# Minibinder design review: bacterial phosphoglycerate mutase

A phenylalanine on a β-strand, touched by several side chains of the starting 68-residue minibinder, marked this site on bacterial 2,3-diphosphoglycerate-dependent phosphoglycerate mutase. All structures and effects on binding were computed, not measured.

Target sequence: MKTLTLYLIRHGQTEWNVQGLMQGWGDSPLTAQGIHAACLTGRALCDIPFAAAYSSCLPRTIATARHILHERAAHVPLFQHTGLNEQHFGDWEGRKVEDIRATAEFQQLVNAPAAYRAETNGGETWAQLAARAQAAINDIVRVHESGNLLIVSHGHTLRLLLALMQGATWQNHREAGRSETLHNTAINIVRYRAENDDSNGHFQVERVNDTAHLA

Starting binder sequence: MLRRVTFELKKEDGSTSTLIFEMDDDTEVKKDGDIITYTDKDPDSGIEYIYIYDKKKGTLKLKVRKRR

Computed backbone of the complex, before any changes:
Amino acid sequence: MKTLTLYLIRHGQTEWNVQGLMQGWGDSPLTAQGIHAACLTGRALCDIPFAAAYSSCLPRTIATARHILHERAAHVPLFQHTGLNEQHFGDWEGRKVEDIRATAEFQQLVNAPAAYRAETNGGETWAQLAARAQAAINDIVRVHESGNLLIVSHGHTLRLLLALMQGATWQNHREAGRSETLHNTAINIVRYRAENDDSNGHFQVERVNDTAHLA
Amino acid sequence: MLRRVTFELKKEDGSTSTLIFEMDDDTEVKKDGDIITYTDKDPDSGIEYIYIYDKKKGTLKLKVRKRR
Repeated sequence: MKTLTLYLIRHGQTEWNVQGLMQGWGDSPLTAQGIHAACLTGRALCDIPFAAAYSSCLPRTIATARHILHERAAHVPLFQHTGLNEQHFGDWEGRKVEDIRATAEFQQLVNAPAAYRAETNGGETWAQLAARAQAAINDIVRVHESGNLLIVSHGHTLRLLLALMQGATWQNHREAGRSETLHNTAINIVRYRAENDDSNGHFQVERVNDTAHLA
Repeated sequence: MLRRVTFELKKEDGSTSTLIFEMDDDTEVKKDGDIITYTDKDPDSGIEYIYIYDKKKGTLKLKVRKRR
């Protein structure tokens, strides 16, 4: 029986978060508040013996992971995986969300994932995100035989992954009760179990969007 | 000093994904054919991180050991 515990964390607050700008593969620095929240998250997790940590390839998750891991004495190896990157939004990136919110395509993104085609921005559909994000999680769980893993990623990516792990599809993951908006540096906990190293495993979501350490 | 090391992981359908690791310059590296073993020792905790990369198969395993 292989058992892993995944600690899934959305990156800390960034300058573009504060400005209400659409992020994706476009990046901005963590704010001072974002750094502080990452440090608080690190203190809340410092007694957990992580076998490894994973971030996306975008600087904001790498920085968040480093601040989290800095709160402990023990070394934890940090990896980057492109499959954990945020959803690509192409031409929308850097624009004010309020300027695009009323468009039909944005409404499809947030309310009708099956209908969203990414036609005007050159970004990723939800199907494309689901495929690569799930592949990233599968890569990660195959590396380890046991233990706890820190995984720092992004709002759209983690919300989708948590929904899929609870039995949703990418098409329906935005339906009421299937997922929720994740707070920056909230703690999400998922147990992974497989009968042996060659078996596909089962994910059990044990905690979502826990912000108690940030109060 | 850190260096970027890239691991290419093969899936069943033949496609690959990329895992990137920032490795310390003093990490021990042993090569035996297609298998590359990286050993990173934390002197403060005594914990060893052993990365076993098989580049022919496209697999990576991490083992964590505590030395006495």

The binder's second strand paired with the target strand carrying that residue, Phe79, while its sixth strand met the target helix bearing Asp139 and Val143. Every mutation was made in the binder, and each mutant was built on and compared with the best design so far.

1. The first mutant had histidine in place of Ile20, which lay against target Gln80 and shared a backbone hydrogen bond with it. Predicted binding was essentially unchanged, and isoleucine stayed. Histidine kept the bond but lost the packing, suggesting that this packing contributed little.

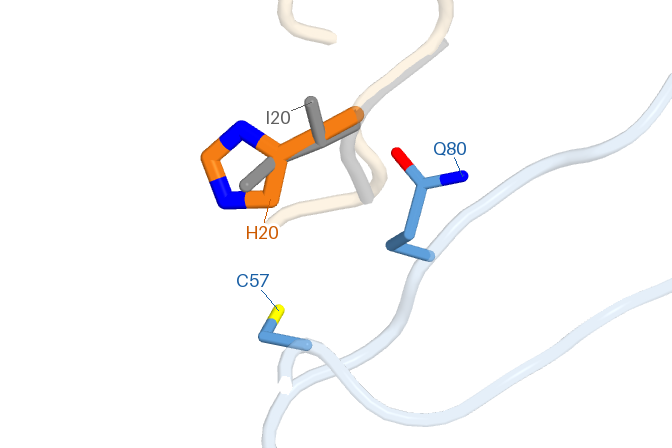
Histidine (orange) in place of binder Ile20 (gray), with target Cys57 and Gln80 (blue). The close-ups each come from a single predicted structure, whose polar contacts are dashed; the discussion ignores those that don't recur across predictions.

2. Isoleucine in place of Leu19 came with lysines in place of Ile20 and Leu60. Leu19 had touched target Tyr54, Phe79 and His81, while the other two touched Gln80 and Val143, respectively. The modelled interface deteriorated sharply, and the set was dropped. The binder could not be placed reliably, so no contacts explained the loss, although adding charge beside hydrophobic surface is often costly.

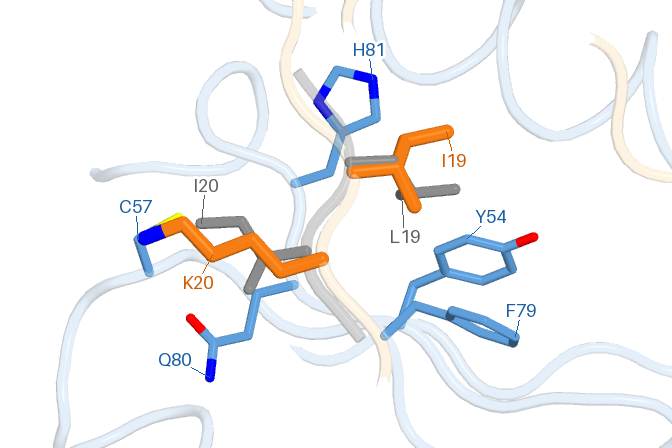
Isoleucine in place of Leu19 and lysine in place of Ile20, with target Tyr54, Phe79, Gln80 and His81.

3. This mutant combined valine in place of Leu19, lysine in place of Glu22 and phenylalanine in place of Leu60. The leucines had met the target's aromatic patch and Val143, and Glu22 had formed a salt bridge with target Arg66. Predicted binding was greatly reduced, and none was kept. Val19 no longer reached target Tyr54 and Lys22 faced the like charge of Arg66. Either could have outweighed the new contact between Phe60 and target Phe79.

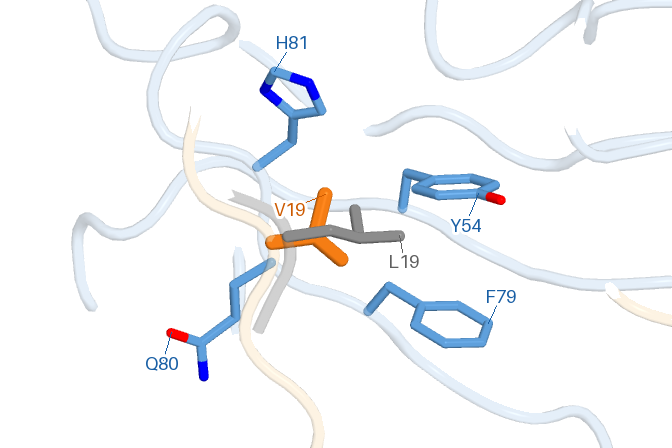
Valine in place of Leu19, with target Tyr54, Phe79 and His81.

4. Next came histidine in place of Ser17, serine in place of Glu22 and tyrosine in place of Asp42. On the target, Ser17 had hydrogen-bonded to Asp139, Glu22 had paired with Arg66, and Asp42 had grazed Ala74 and His75. The mutant was predicted to bind far more weakly and was discarded. Its position on the target was uncertain, leaving the loss of polar contacts only a possible cause.

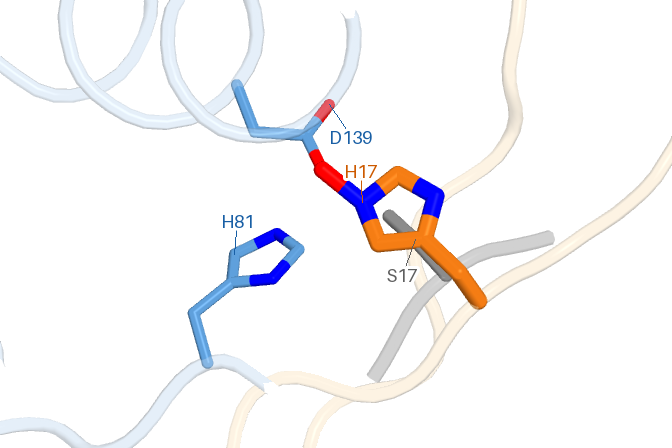
Histidine in place of Ser17, with target His81 and Asp139.

5. Arginine was tried in place of Lys11, which only brushed target Ala135. The modelled interface improved, making this the best design so far. Arg11 formed a salt bridge with target Asp139, probably because its longer side chain and broad guanidinium group could reach the carboxylate.

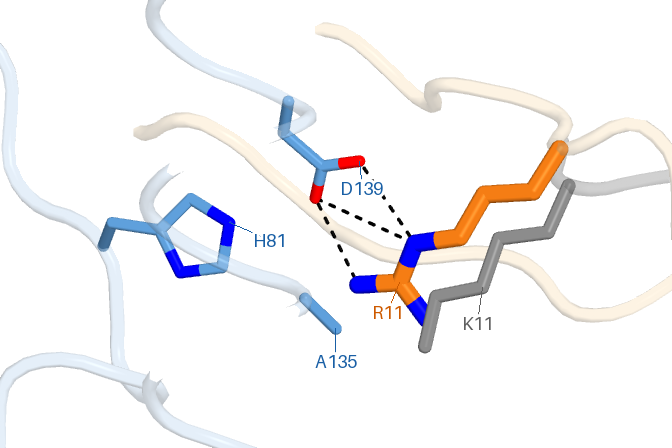
Arginine in place of Lys11, with target Ala135 and Asp139.

6. Isoleucine went in place of Leu62, which rested on target His144 and made a backbone hydrogen bond with Val143. Predicted binding was improved, and Ile62 was carried forward with Arg11. It preserved those contacts and added packing against target Phe79 and Val143. Branching closer to the backbone apparently fitted this hydrophobic surface better.

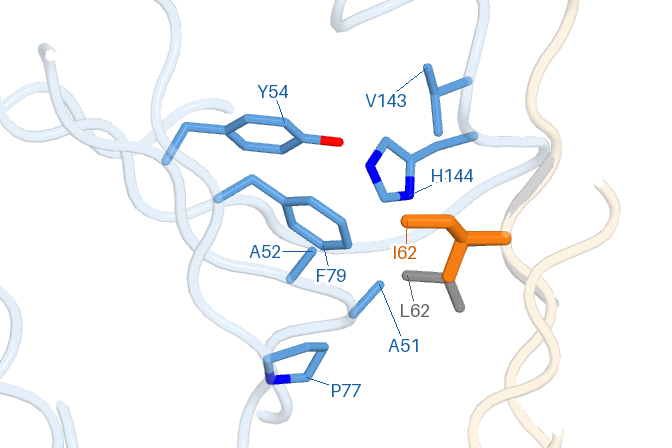
Isoleucine in place of Leu62, with target Phe79, Val143 and His144.

7. Tyrosine in place of Arg11, histidine in place of Ile20 and phenylalanine in place of Leu60 altered the partners of target Asp139, Gln80 and Val143, respectively. Predicted binding stayed about level, and the set was not adopted. Tyr11 hydrogen-bonded to Asp139, Phe60 lay against Asp139 and Val143, and binder Thr18 gained backbone pairing with target Thr82. These gains may have offset the loss of the salt bridge and of the Asp139 contacts made by binder Leu9 and Ser17.

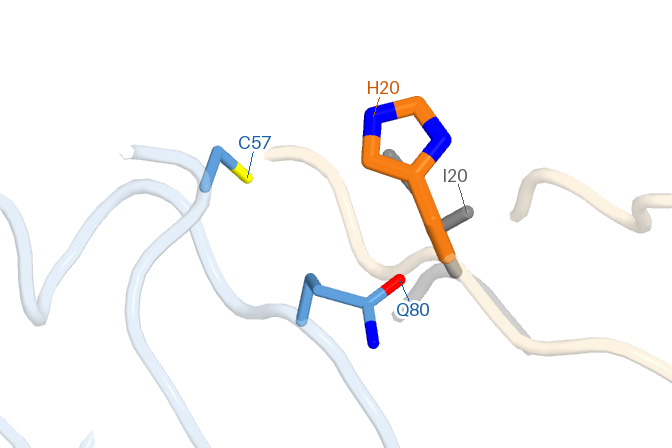
Histidine in place of Ile20, with target Cys57 and Gln80.

8. Histidine was put in place of Lys61, which had salt bridges to target Glu145 and Asp197 and a hydrogen bond to the Arg142 backbone, but sat near target Lys2. The modelled interface fared about the same, so lysine remained. His61 merely skimmed target Arg142 and Val143. Perhaps the lost bonds were worth little, or relief from the repulsion of Lys2 balanced them.

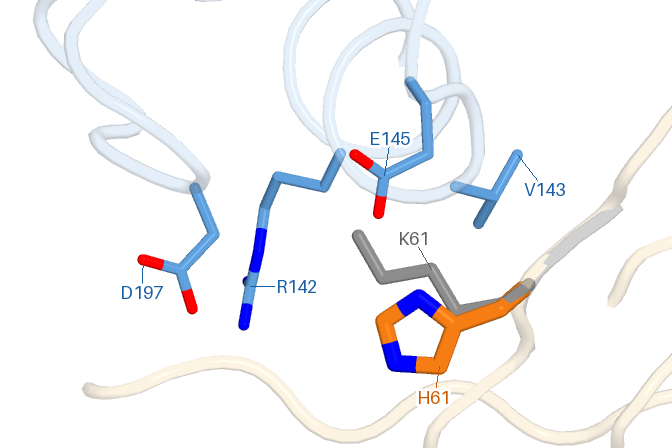
Histidine in place of Lys61, with target Arg142, Val143, Glu145 and Asp197.

9. Phenylalanine in place of Leu19 accompanied glutamate in place of Asp40 and methionine in place of Tyr51. On the target, Leu19 had covered the aromatic patch, Asp40 had bonded to His75, and Tyr51 had touched Pro77 and Phe79. Predicted binding hardly moved, and nothing was retained. Phe19 additionally reached target Asp139, Ile140 and Val143, Glu40 kept the bond, and Met51 lost Pro77. Position 19 seemed to have room for a ring, though gains and losses may have cancelled.

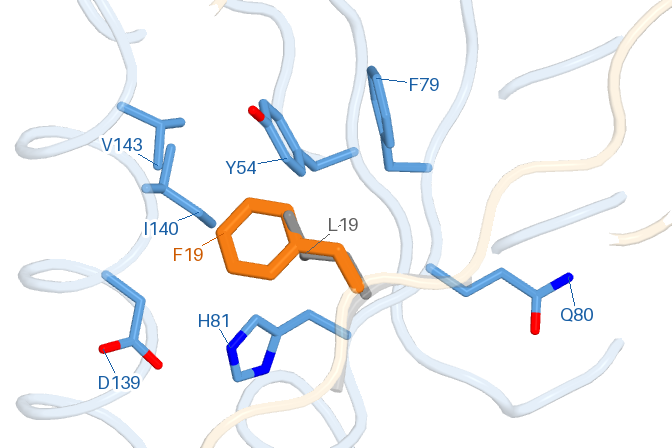
Phenylalanine in place of Leu19, with target Tyr54, Phe79, His81, Asp139, Ile140 and Val143.

10. The sole mutation was alanine in place of Leu19, the partner of target Tyr54, Phe79 and His81. Predicted binding was severely reduced, and leucine stayed. Alanine left the rings untouched and only grazed target Gln80. Covering this patch apparently required a large hydrophobic side chain, which could also help explain the third mutant.

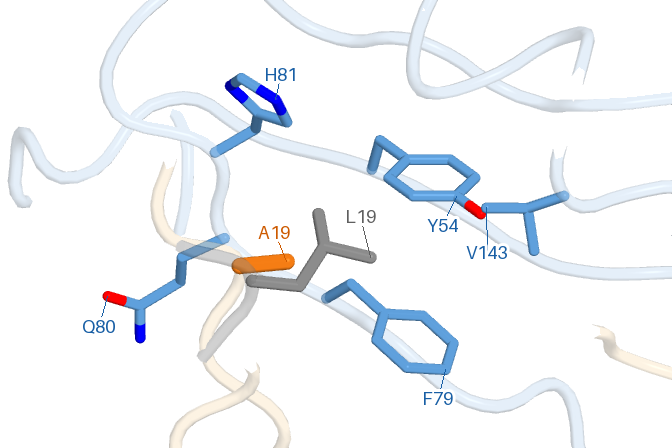
Alanine in place of Leu19, with target Tyr54, Phe79, Gln80 and His81.

11. Tyrosine in place of Arg11, the salt-bridge partner of target Asp139, was now tested alone. The modelled interface deteriorated markedly, so arginine was retained. Tyr11 hydrogen-bonded to Asp139 and leaned on it and target Arg142, but a neutral bond was probably a poor substitute for the charge pair. The accompanying mutations in the seventh mutant may have compensated for this cost.

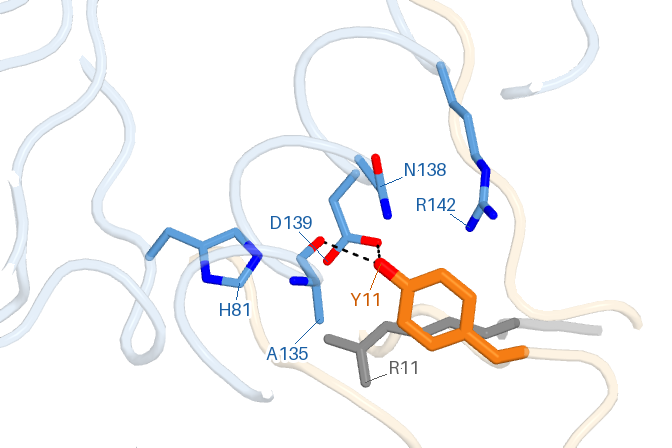
Tyrosine in place of Arg11, with target Ala135, Asp139 and Arg142.

12. Alanine in place of Thr18 came with phenylalanines in place of Ile20 and Tyr51. On the target, Thr18 had lightly touched Gln80, His81 and Thr82, Ile20 had paired with Gln80, and Tyr51 had covered Pro77 and Phe79. The mutant was predicted to bind more tightly and became the best design so far. Phe20 added packing against target Cys57, Phe51 kept the tyrosine's contacts, and Ala18 remained peripheral. Binder Asp42 also settled against target Ala74 and His75. The wider reach of Phe20 was a plausible contributor, but none of these mutations was tested alone.

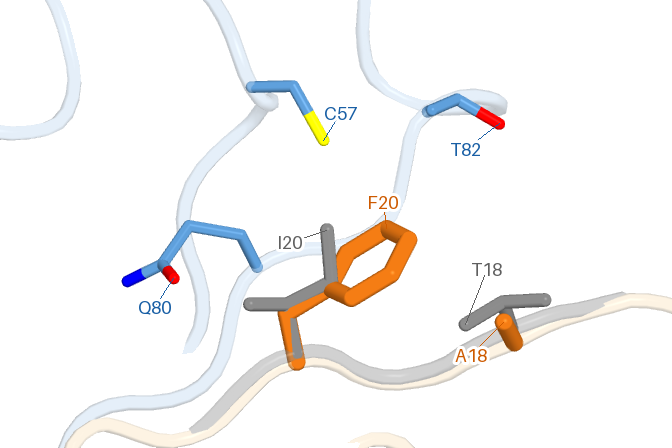
Phenylalanine in place of Ile20 and alanine in place of Thr18, with target Cys57, Gln80 and Thr82.

13. Phenylalanine went in place of Tyr49, which hydrogen-bonded to the target backbone at Phe50 and His75 and lay against Ala51, His75 and Pro77. Predicted binding was practically unchanged, and tyrosine stayed. Phe49 lost the bonds, kept the packing and added target Val76, suggesting that the hydroxyl was dispensable.

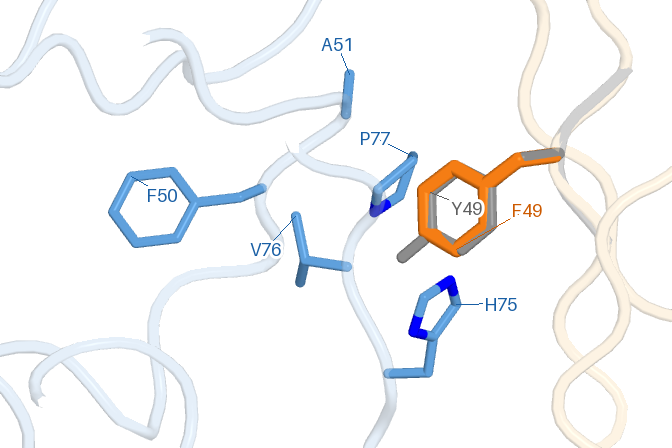
Phenylalanine in place of Tyr49, with target Phe50, Ala51, His75, Val76 and Pro77.

14. Proline was introduced in place of Glu12, a loop residue in glancing contact with target Arg142. The modelled interface held steady, and proline was not kept. Pro12 rested against Arg142, while binder Arg11 packed against target Asp139 but also neared the positive charge of Arg142, possibly cancelling any gain.

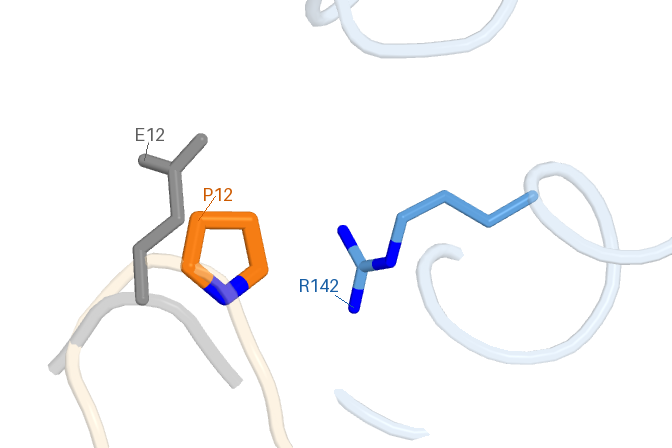
Proline in place of Glu12, with target Arg142.

15. Proline in place of Glu12 and phenylalanine in place of Tyr49 were joined by valine in place of Asp44. Glu12 had brushed target Arg142, Tyr49 had bonded to the target's Phe50 and His75, and Asp44 had no lasting contact. Predicted binding remained much the same, and the set was left behind. Pro12 again met Arg142, Phe49 kept the ring's packing and Val44 found no partner, so combining them seemed to add nothing.

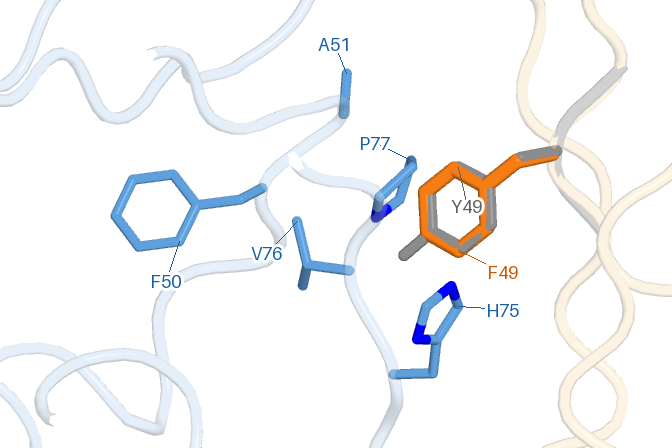
Phenylalanine in place of Tyr49, with target Ala51, His75 and Pro77.

16. This mutant carried glutamine in place of Asp40, valine in place of Lys61 and tyrosine in place of Ile62. On the target, Asp40 had bonded to His75 and Lys61 to Arg142 and Asp197, while Ile62 touched Phe79, Val143 and His144. Predicted binding was reduced, and the mutations were dropped. Gln40 kept its bond, Val61 lost the lysine's bonds, and Tyr62 traded target Phe79 for Ala51. Binder Leu19 also lost Phe79. Since the eighth mutant had tolerated losing Lys61, disturbed packing around Phe79 seemed the likelier cause.

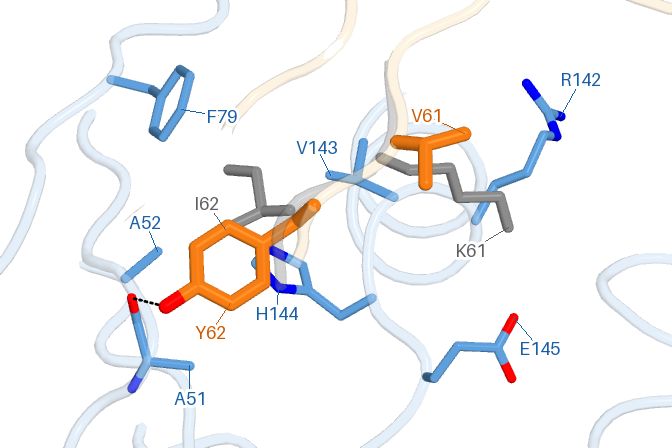
Tyrosine in place of Ile62 and valine in place of Lys61, with target Ala51, Phe79, Val143 and His144.

17. Serine in place of Met1 and arginine in place of Lys10, both without stable target contacts, accompanied phenylalanine in place of Tyr49, the ring beside target His75 and Pro77. There was no appreciable change in predicted binding, and none was adopted. Ser1 and Arg10 stayed unengaged, and Phe49 again exchanged hydrogen bonds for contact with target Val76, apparently an even trade.

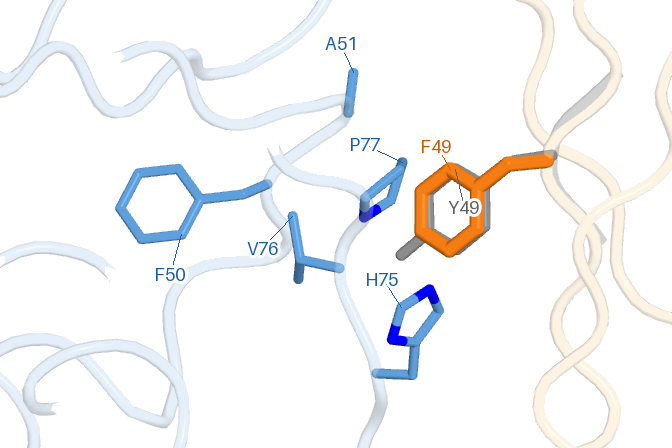
Phenylalanine in place of Tyr49, with target His75, Val76 and Pro77.

The best design overall was the twelfth mutant, with arginine in place of Lys11, alanine in place of Thr18, phenylalanines in place of Ile20 and Tyr51, and isoleucine in place of Leu62. Its interface was modelled with confidence, and it was predicted to bind far more tightly than the starting design.

Final binder sequence: MLRRVTFELKREDGSTSALFFEMDDDTEVKKDGDIITYTDKDPDSGIEYIFIYDKKKGTLKIKVRKRR

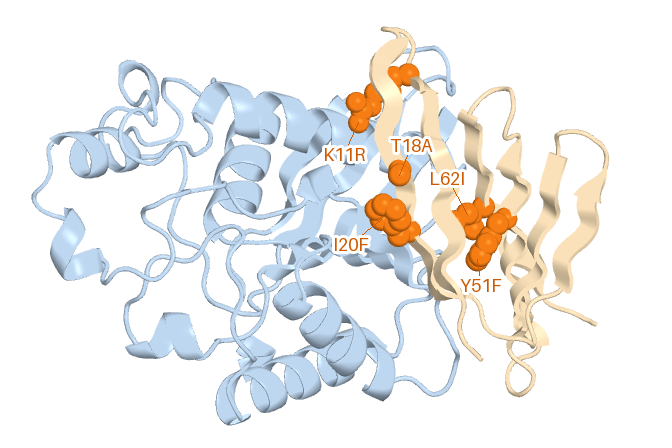
The final complex, with the target pale blue, the binder pale orange and side chains that differ from the start as orange spheres.

The predictions favored hydrophobic cover around target Phe79, framed by backbone hydrogen bonds from binder position 20 to target Gln80 and from position 62 to target Val143. In the binder, that meant a large nonpolar residue such as leucine at 19 and isoleucine at 62, supported by aromatic rings at 21, 49 and 51. Arginine at 11 was favored opposite target Asp139, and phenylalanine at 20 as part of a combination. The hydroxyl of binder Tyr49 and the charge of Lys61 appeared optional. The clearest things to avoid were a small side chain at 19 and tyrosine alone at 11. Less certainly, because they appeared only in combinations, the predictions also disfavored β-branched residues at 19, lysine at 20, 22 or 60, and tyrosine at 62.